# Designing a Minibinder Against a DUF5615 Domain-Containing Protein from *Deinococcus*

Target, DUF5615 domain-containing protein: MNPHGYLLDENLSPRLRLGFAEEWRVVHARELGDQPTDLALWEYARAERLVLVTKDADFTDMALLQGHPPPWVVRLHCGNLRARDMRLFLEAHWQTVEARLPECGVINVYPDRVEGLILAAGP

Starting binder, a minibinder of 65 residues: QKKKKKLKKAKKEAKKRAKKIEKKLKKKLKKGQSVEVIFMDWYYDENGNLVYEFFIEMTVPVELQ

Backbone model:
Amino acid sequence: MNPHGYLLDENLSPRLRLGFAEEWRVVHARELGDQPTDLALWEYARAERLVLVTKDADFTDMALLQGHPPPWVVRLHCGNLRARDMRLFLEAHWQTVEARLPECGVINVYPDRVEGLILAAGP
Amino acid sequence: QKKKKKLKKAKKEAKKRAKKIEKKLKKKLKKGQSVEVIFMDWYYDENGNLVYEFFIEMTVPVELQ
Repeated sequence: MNPHGYLLDENLSPRLRLGFAEEWRVVHARELGDQPTDLALWEYARAERLVLVTKDADFTDMALLQGHPPPWVVRLHCGNLRARDMRLFLEAHWQTVEARLPECGVINVYPDRVEGLILAAGP
Repeated sequence: QKKKKKLKKAKKEAKKRAKKIEKKLKKKLKKGQSVEVIFMDWYYDENGNLVYEFFIEMTVPVELQ
């Protein structure tokens, strides 16, 4: 079952939408309210079958403890990058990230590698 | 020969990474939970990106299920 789109965490610029193909649905955390809780973002991504893109380990922990998508979680291990460098980081890795979906429930993106985590839990 | 040595080193690094992930997850488990992280594969994809693939098995106590 494929994800229907992406949810960008509030720590990511809404302008990162411009780096995604036009056919992808991309939602930014601001669209859910002024300061949505982590749980609110999680529940929305789960219900809407979205890939949650984040720098925060907490969403990775939630995915691993739930043991199955939706949501999927892509965690960016990139630190605090300026906007230009963030775009380049994503451009360098995103086709690789997309290739691991929907099989991997968690994907860690490092500057030098991509780690795909296949979750064992069944329905 | 040199290619084989590079592949053996990459496999060793991926296994170390799997153990590191497992160790971090074990610190976050609730009582009665356990986790195993299994290294499955590594490769370079068409874009030249190094990819590690891991399988995560989580065990949950009956009362938490």

Everything reported here, structures and effects alike, comes from computed models judged at the binding interface, not from laboratory measurement.

## The loop and the strands beside it

Round 1 tests N47L+N49G. The predicted effect is negative, and the baseline stays as it was. Binder residue 47 lies in the loop between the two binder strands, and residue 49 lies just after it, at the start of strand 2. In the baseline, the side chain of N49 hydrogen-bonds to the backbone of target A92 and to target T96, and also rests against T96. N47 only grazes target Q95 and T96. After the change, L47 packs against Q95, while G49 has no steady contact with the target. A likely reason is that glycine, having no side chain, leaves the place beside A92 and T96 empty. Because the two mutations are tested together, their shares cannot be separated.

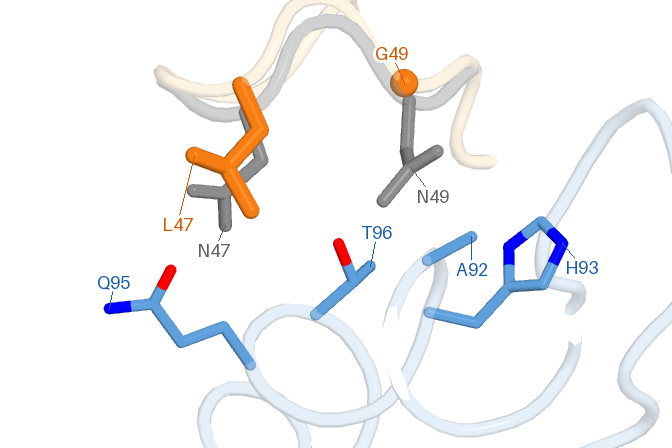
Close-up of N47L+N49G, with the old side chains in gray, the new ones in orange and target residues A92, H93, Q95 and T96 in blue. Each close-up shows one of several predicted models, with close polar atoms joined by dashes; the text goes by what most predictions agree on, which may be fewer bonds.

Round 2 tests L25I+D45E. Here the predicted effect is neutral, so neither mutation is carried forward. Residue 25 sits on the binder's helix and packs on target L64, as leucine and as isoleucine. Residue 45, on strand 1, keeps its hydrogen bond and packing to target T96 when aspartate becomes glutamate. E45 also forms a salt bridge with target R100, as expected for opposite charges within reach. Nearby, binder Y43 gains a hydrogen bond to R100, N47 gains one to T96, and V51 now packs on R100. On the other side of the ledger, binder R17 no longer packs on target E115. The contacts do not explain why so many apparent gains bring no predicted benefit.

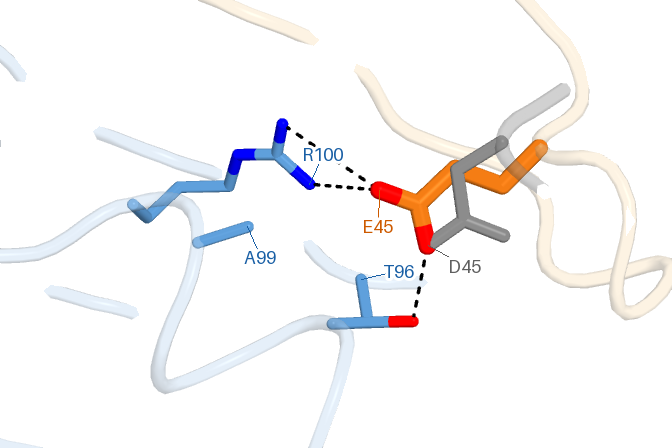
Close-up of D45E near target residues T96, A99 and R100.

Round 3 tests L50I, and the predicted effect is negative. The baseline keeps L50, a strand 2 residue that packs on target R113 and pairs backbone to backbone with target V114. I50 keeps both contacts and adds backbone pairing with target D112, so the damage does not show at the mutated residue itself. It shows among its neighbors. Binder D45 no longer packs on target T96, and N49 loses its hydrogen bonds to T96 and to the backbone of A92. Some contacts appear in exchange: N49 packs on target H93, E46 hydrogen-bonds to Q95, and N47 hydrogen-bonds to the backbone of A92. Isoleucine is the same size as leucine but branches closer to the backbone, and that difference in shape may be what unsettles the nearby polar contacts.

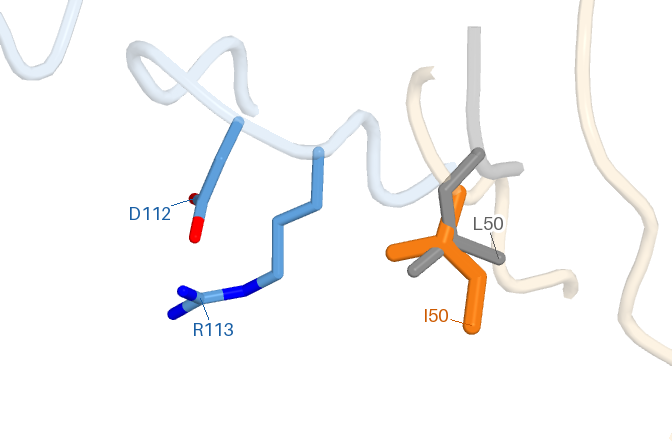
Close-up of L50I near target residues D112 and R113.

Round 4 tests N47D+E53Q. The predicted effect is neutral, and the baseline is unchanged. In the loop, D47 grazes target Q95 and T96 just as N47 did. On strand 2, E53 starts with a salt bridge to target R100, but it also lies close to target E103, which carries the same negative charge. It packs on target I118 as well. Q53 keeps the packing and replaces the salt bridge with a hydrogen bond to R100. One plausible reading is that losing the attraction to R100 is balanced by losing the repulsion from E103, though the paired design cannot confirm it.

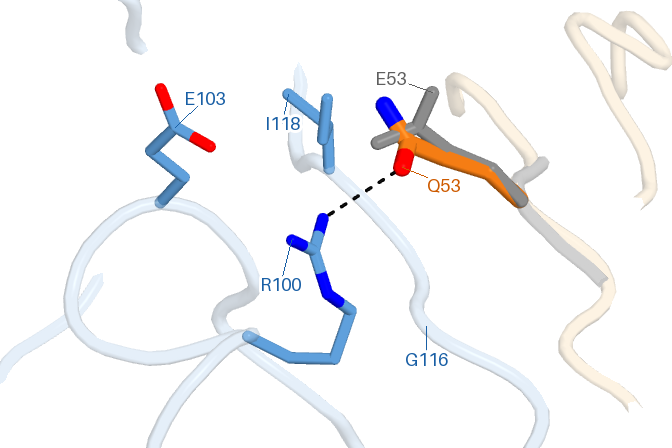
Close-up of E53Q near target residues R100, E103, G116 and I118.

Round 5 tests D45N+E57N. The predicted effect is strongly negative, and the baseline keeps both acidic residues. N45 still hydrogen-bonds to target T96 but no longer packs on it, and binder N49 also stops packing on T96. At the other site, farther along strand 2, E57 packs on target A120, whereas N57 merely brushes A120 and G122. Both mutations remove a negative charge while keeping a polar side chain. These contact losses are modest beside the size of the predicted drop, so the contacts do not fully explain it, and the pair leaves open which position matters more.

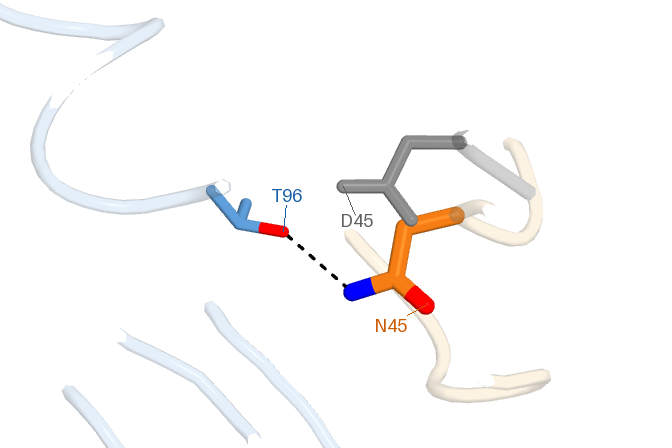
Close-up of D45N near target residue T96.

## The hydrophobic face of strand 2 and the helix above it

Round 6 tests F55V+I56V. The predicted effect is positive, and both mutations are carried forward. These neighbors on strand 2 meet a nonpolar stretch of the target. F55 packs on target I118 and A120, and V55 keeps only I118. I56 packs on target L64, L117 and L119. V56 gives up L64 but holds L117 and L119, along with its backbone hydrogen bonds to I118 and A120. Meanwhile the binder's helix gains contacts: I21 packs on target L117, while L25 and K28 both pack on target L65. The smaller side chains may leave room for the helix to settle against the target. The benefit belongs to the pair, since neither mutation is tested alone.

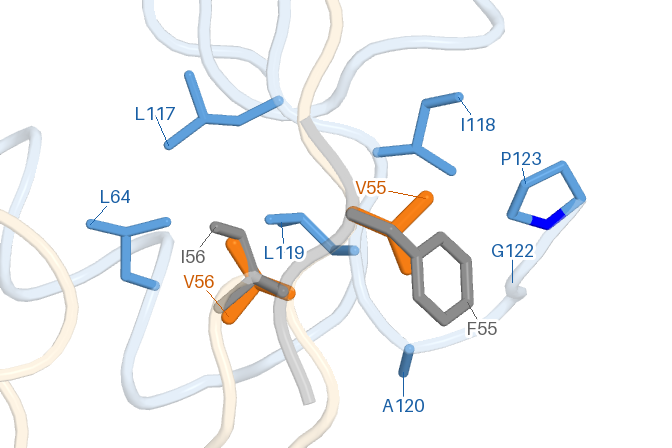
Close-up of F55V+I56V near target residues L64, L117, I118, L119, A120, G122 and P123.

Round 7 tests N49T on the new baseline, which now carries V55 and V56. The predicted effect is neutral, and N49 stays. T49 loses the hydrogen bonds that asparagine makes to target T96 and to the backbone of A92. It continues to pack on T96 and adds packing on target V114. On the helix, L25 and K28 lose their contacts with target L65. Threonine's partly nonpolar side chain may make up in packing for what it loses in hydrogen bonding.

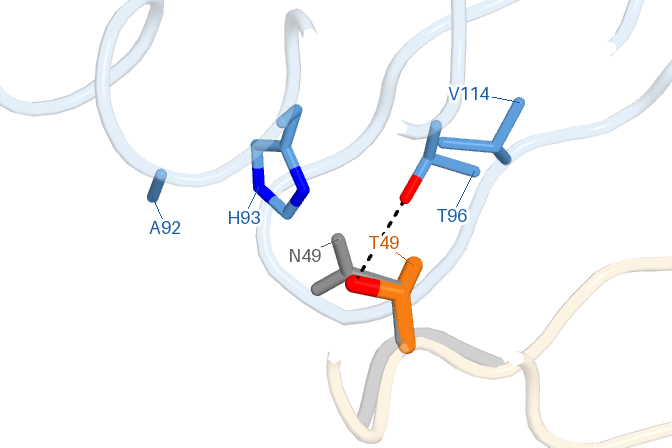
Close-up of N49T near target residues A92, H93, T96 and V114.

Round 8 tests K28L+V56W. The predicted effect is strongly negative, and the baseline does not change. K28, on the helix, forms a salt bridge with target D61 and packs on D61 and L65. L28 keeps only the contact with L65, because leucine has no charge to offer the aspartate. W56 actually touches more of the target than V56 does, packing on L64, G67, L117 and L119 while keeping the backbone pairing. Yet the whole binder shifts, and binder I21 loses target L117 while E53 loses I118. Tryptophan is probably too bulky for this position, but the lost charge at 28 may contribute too.

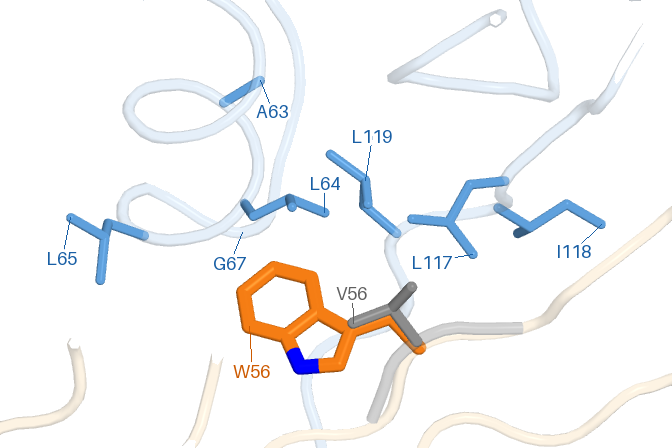
Close-up of V56W near target residues A63, L64, L65, G67, L117, I118 and L119.

## Position 53 and the surrounding strand

Round 9 tests E53M by itself. The predicted effect is neutral, so glutamate remains in the baseline. M53 can form no salt bridge with target R100, but it packs on R100, C104 and I118. It also removes the like charge near target E103. Elsewhere, the backbone of binder M58 gains a hydrogen bond with the backbone of target G122, while binder R17 stops packing on target E115. Methionine's long nonpolar side chain seems to replace the charged contact with packing of about equal predicted value.

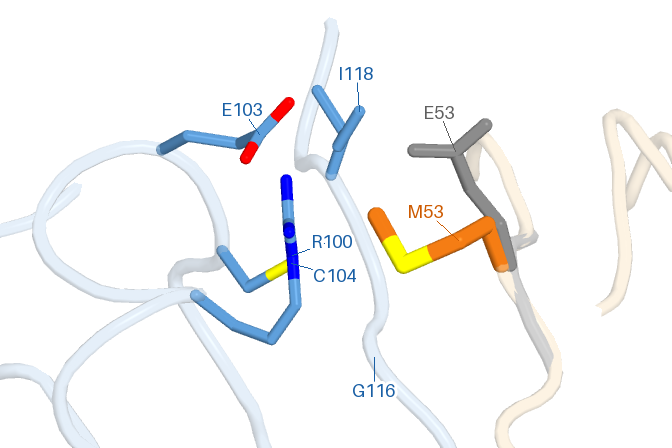
Close-up of E53M near target residues R100, E103, C104, G116 and I118.

Round 10 tests Y43L+V55M. Once more the predicted effect is neutral, and neither mutation is kept. Y43, on strand 1, only grazes target R100, and L43 makes no steady contact at all, so little is lost there. On strand 2, V55 packs on target I118, while M55 packs on A120 instead. One nonpolar contact thus replaces another, which may be why the prediction hardly moves.

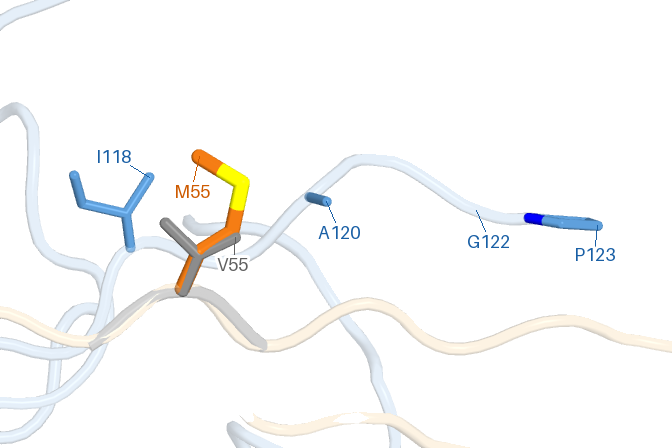
Close-up of V55M near target residues I118, A120, G122 and P123.

Round 11 tests L25S+Y52Q, and the predicted effect is strongly negative. The baseline keeps L25 and Y52. L25 packs from the helix onto target L64 and L65, whereas S25 barely reaches L64. Y52, in the middle of strand 2, packs on target R113 and E115. Q52 gives up that packing for a hydrogen bond to R113, although its backbone still pairs with target V114 and G116. The pose shifts, binder E53 loses its packing on target I118, and V56 loses L119. Both mutations replace a large, largely nonpolar surface with a smaller or more polar one, which probably weakens the packing. How much each contributes is unknown.

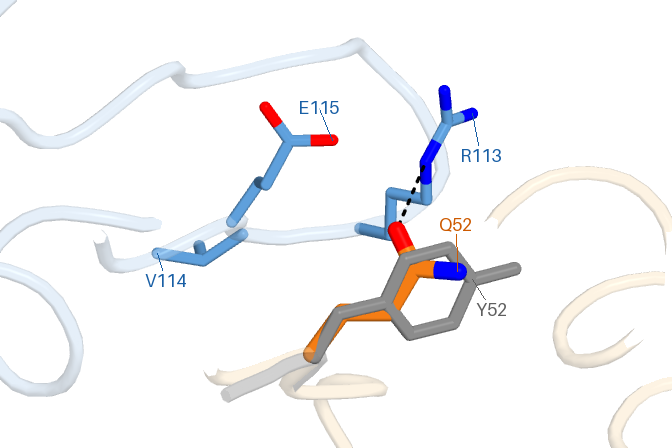
Close-up of Y52Q near target residues R113, V114 and E115.

## The helix contacts

Round 12 tests I21T. The predicted effect is negative, and isoleucine stays. I21 faces the target from the helix and packs on L117. T21 has no steady contact there. Binder V56 picks up packing on target L64, but K28 loses L65. Threonine is smaller and more polar than isoleucine, so it is probably a poorer partner for a leucine.

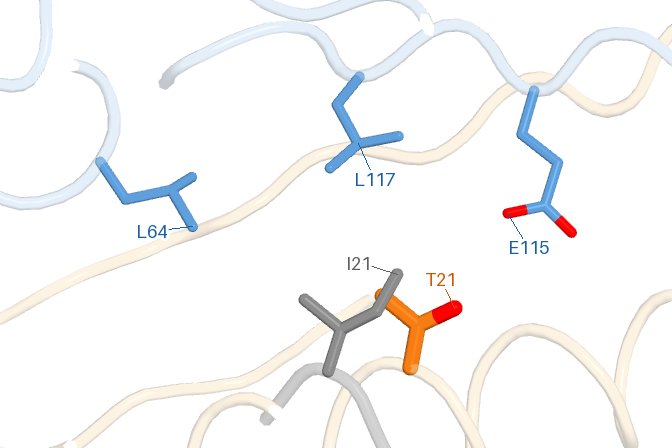
Close-up of I21T near target residues L64, E115 and L117.

Round 13 tests R17K. The predicted effect is neutral, and the baseline keeps arginine. This helix residue forms a salt bridge with target E115, packs on it, and hydrogen-bonds to target Y110, although it also sits near the like-charged R113. K17 reproduces all of these contacts. The only listed gain is away from the site, where the backbone of binder M58 pairs with that of target G122. The shared positive charge likely explains why the two residues are interchangeable in the prediction.

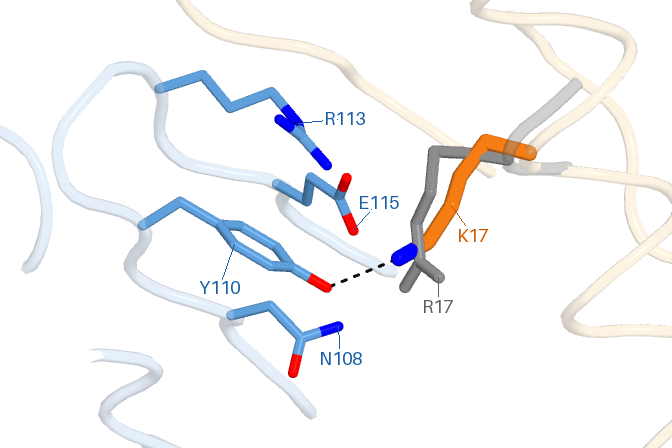
Close-up of R17K near target residues N108, Y110, R113 and E115.

## Position 53 again, and its neighbors along the strand

Round 14 tests E53L. The predicted effect is positive, and L53 joins the baseline alongside V55 and V56. Leucine gives up the salt bridge with target R100 and the packing on target I118, and in their place it packs on target G116. It also removes the negative charge near target E103. The backbone of binder M58 gains its hydrogen bond with target G122, but binder R17 loses packing on E115, and L25 and K28 lose L65. Glutamine and methionine also remove the charge at 53 without any predicted gain, so charge alone cannot be the reason, and the contacts do not show why leucine does better.

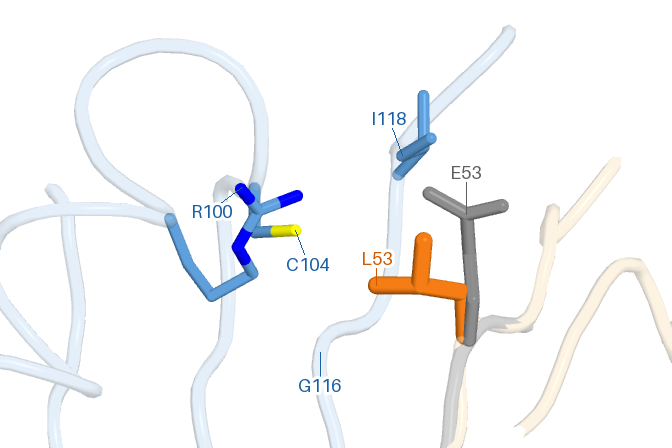
Close-up of E53L near target residues R100, C104, G116 and I118.

Round 15 tests L50V. The predicted effect is negative, and L50 stays. As with isoleucine, the direct contacts survive: V50 packs on target R113 and pairs with the backbone of V114. The neighbors change again. Binder D45 loses its packing on target T96, and N49 loses its hydrogen bonds to T96 and the backbone of A92. Binder E46 gains a hydrogen bond to Q95, N47 gains one to the backbone of A92, and K24 comes near the like-charged target R75. Valine, like isoleucine, branches next to the backbone, so the same difference in shape may be at work.

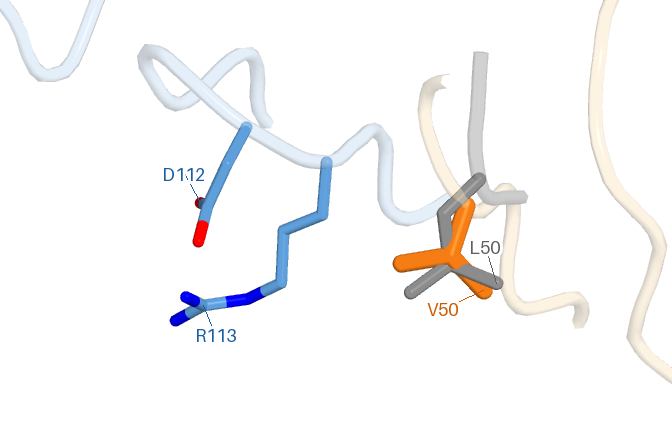
Close-up of L50V near target residues D112 and R113.

Round 16 tests E57T. The predicted effect is strongly negative, and the baseline keeps glutamate. E57 only brushes target A120 here, yet replacing it leads to a different modelled pose, in which T57 brushes target V114 and E115 instead. Threonine is shorter and lacks the negative charge. Even so, such a light contact does not explain so large a predicted drop.

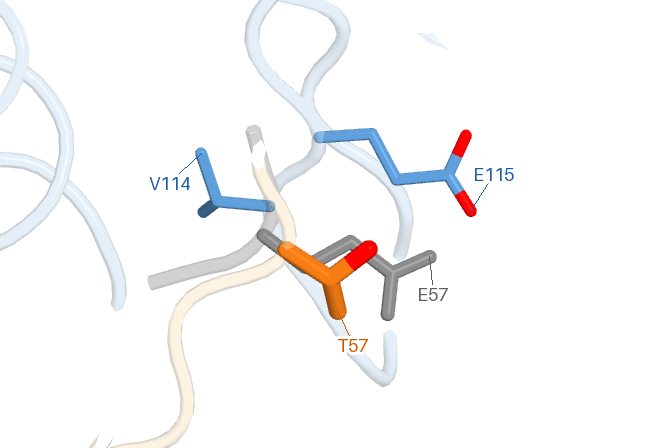
Close-up of E57T near target residues V114 and E115, with the old binder laid onto the new pose.

## The helix and strand 1 together

Round 17 tests I21M+D45N. The predicted effect is negative, and both original residues remain. The binder again takes a different pose. M21 packs on target I118, where I21 had only grazed E115 and L117. N45 leaves T96 entirely, instead packing on target Q66 and hydrogen-bonding to its backbone. Replacing aspartate with asparagine removes a charge, which may weaken the original placement, but the pair cannot show which mutation moves the binder.

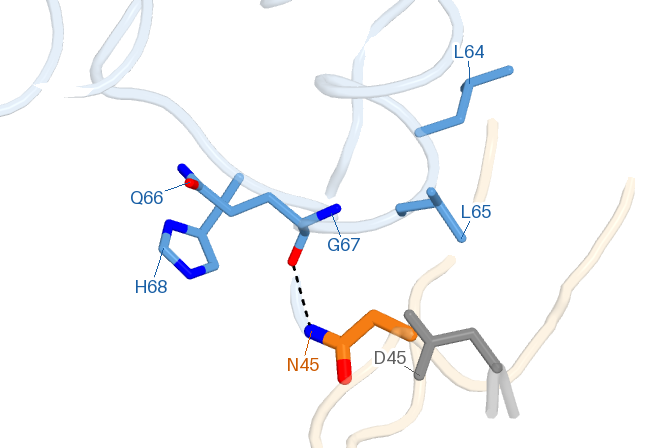
Close-up of D45N near target residues L64, L65, Q66, G67 and H68, with the old binder laid onto the new pose.

## The helix and the end of strand 2

Round 18 tests K24H+M58L. The predicted effect is positive, and both mutations are carried forward. K24, on the helix, has no steady contact with the target, while H24 hydrogen-bonds to target D61 and packs on it. At the other site, M58 packs on target L65 and pairs with the backbone of G122. L58 loses that pairing but packs on both L65 and A121. Binder N47 also gains a hydrogen bond to target T96. The new polar contact at D61 and the wider nonpolar contact at 58 are both plausible contributors, and the pair does not separate them.

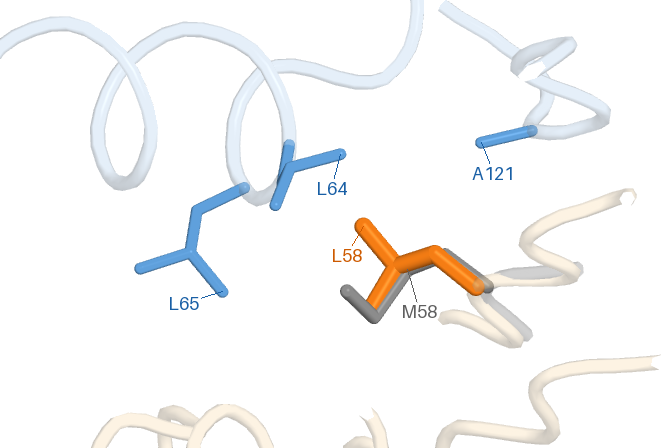
Close-up of M58L near target residues L64, L65 and A121.

## The center of strand 2

Round 19 tests V51Q+V56I. The predicted effect is strongly negative, and the baseline stands. V51 grazes target T96, R100 and V114, whereas Q51 packs on V114. I56 keeps every direct contact of V56, on target L117 and L119 and along the backbone. Losses appear elsewhere: binder I21 leaves target L117, D45 stops packing on T96, and N47 loses its hydrogen bond to T96. Binder L53 gains packing on I118, and V62 gains packing on P123. The extra bulk of isoleucine may disturb the helix, but the polar glutamine is an equally possible cause.

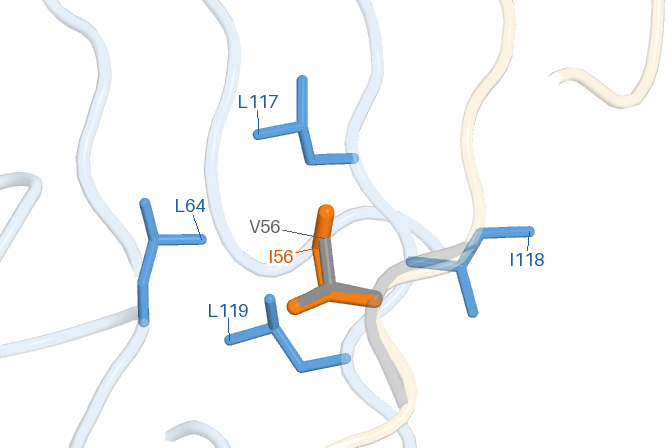
Close-up of V56I near target residues L64, L117, I118 and L119.

## The final design

The best design is the baseline left after round 18. It differs from the start by K24H, E53L, F55V, I56V and M58L, and its predicted binding is far better than the starting design's.

Final binder: QKKKKKLKKAKKEAKKRAKKIEKHLKKKLKKGQSVEVIFMDWYYDENGNLVYLFVVELTVPVELQ

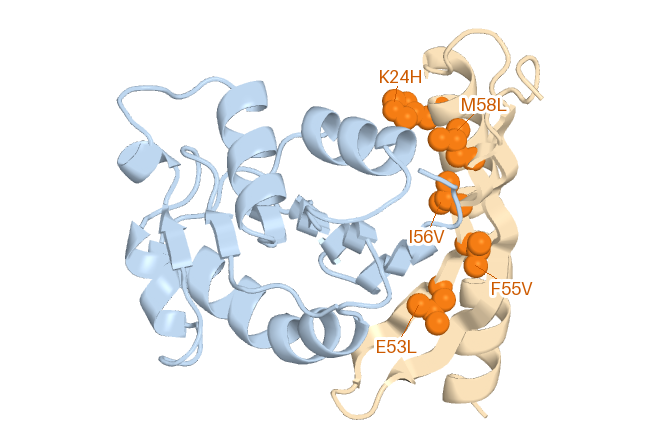
The whole final complex, with the target in pale blue, the binder in pale orange and the side chains that differ from the start as orange spheres.

## What this target wants from a binder

The predictions favor a binder strand that pairs with the target backbone from V114 to A120, with a helix packed beside it. On that strand, leucine suits position 50, since isoleucine and valine each have a negative predicted effect. Position 53 accepts glutamate, glutamine or methionine about equally, but leucine is favored. Compact valines at 55 and 56 are favored as a pair. Larger residues at 56, tryptophan and isoleucine, appear only in pairs with negative predicted effects, so the case against bulk there is suggestive rather than proven. Tyrosine at 52 is also worth keeping, with the same caution.

On the helix, position 21 needs a nonpolar side chain for target L117, and isoleucine is the safest choice tested. Leucine at 25 serves target L64. Position 17 needs a positive charge to face target E115, and arginine or lysine will do. Lysine at 28 matches target D61, and histidine at 24 adds a second contact there. That histidine is favored only together with leucine at 58.

Around target T96, the predictions favor an acidic residue at 45 and a side chain at 49 that can pack, either asparagine or threonine. Glutamate at 57 should stay: threonine alone is strongly unfavorable in the prediction, even though the contacts do not say why.

The main things to avoid are a polar residue in place of isoleucine at 21, branched replacements at 50, and loss of the acidic residue at 57. More contacts at a mutated residue are not a reliable guide, because several mutations that add them still fare worse in the prediction when neighboring contacts or the whole pose move.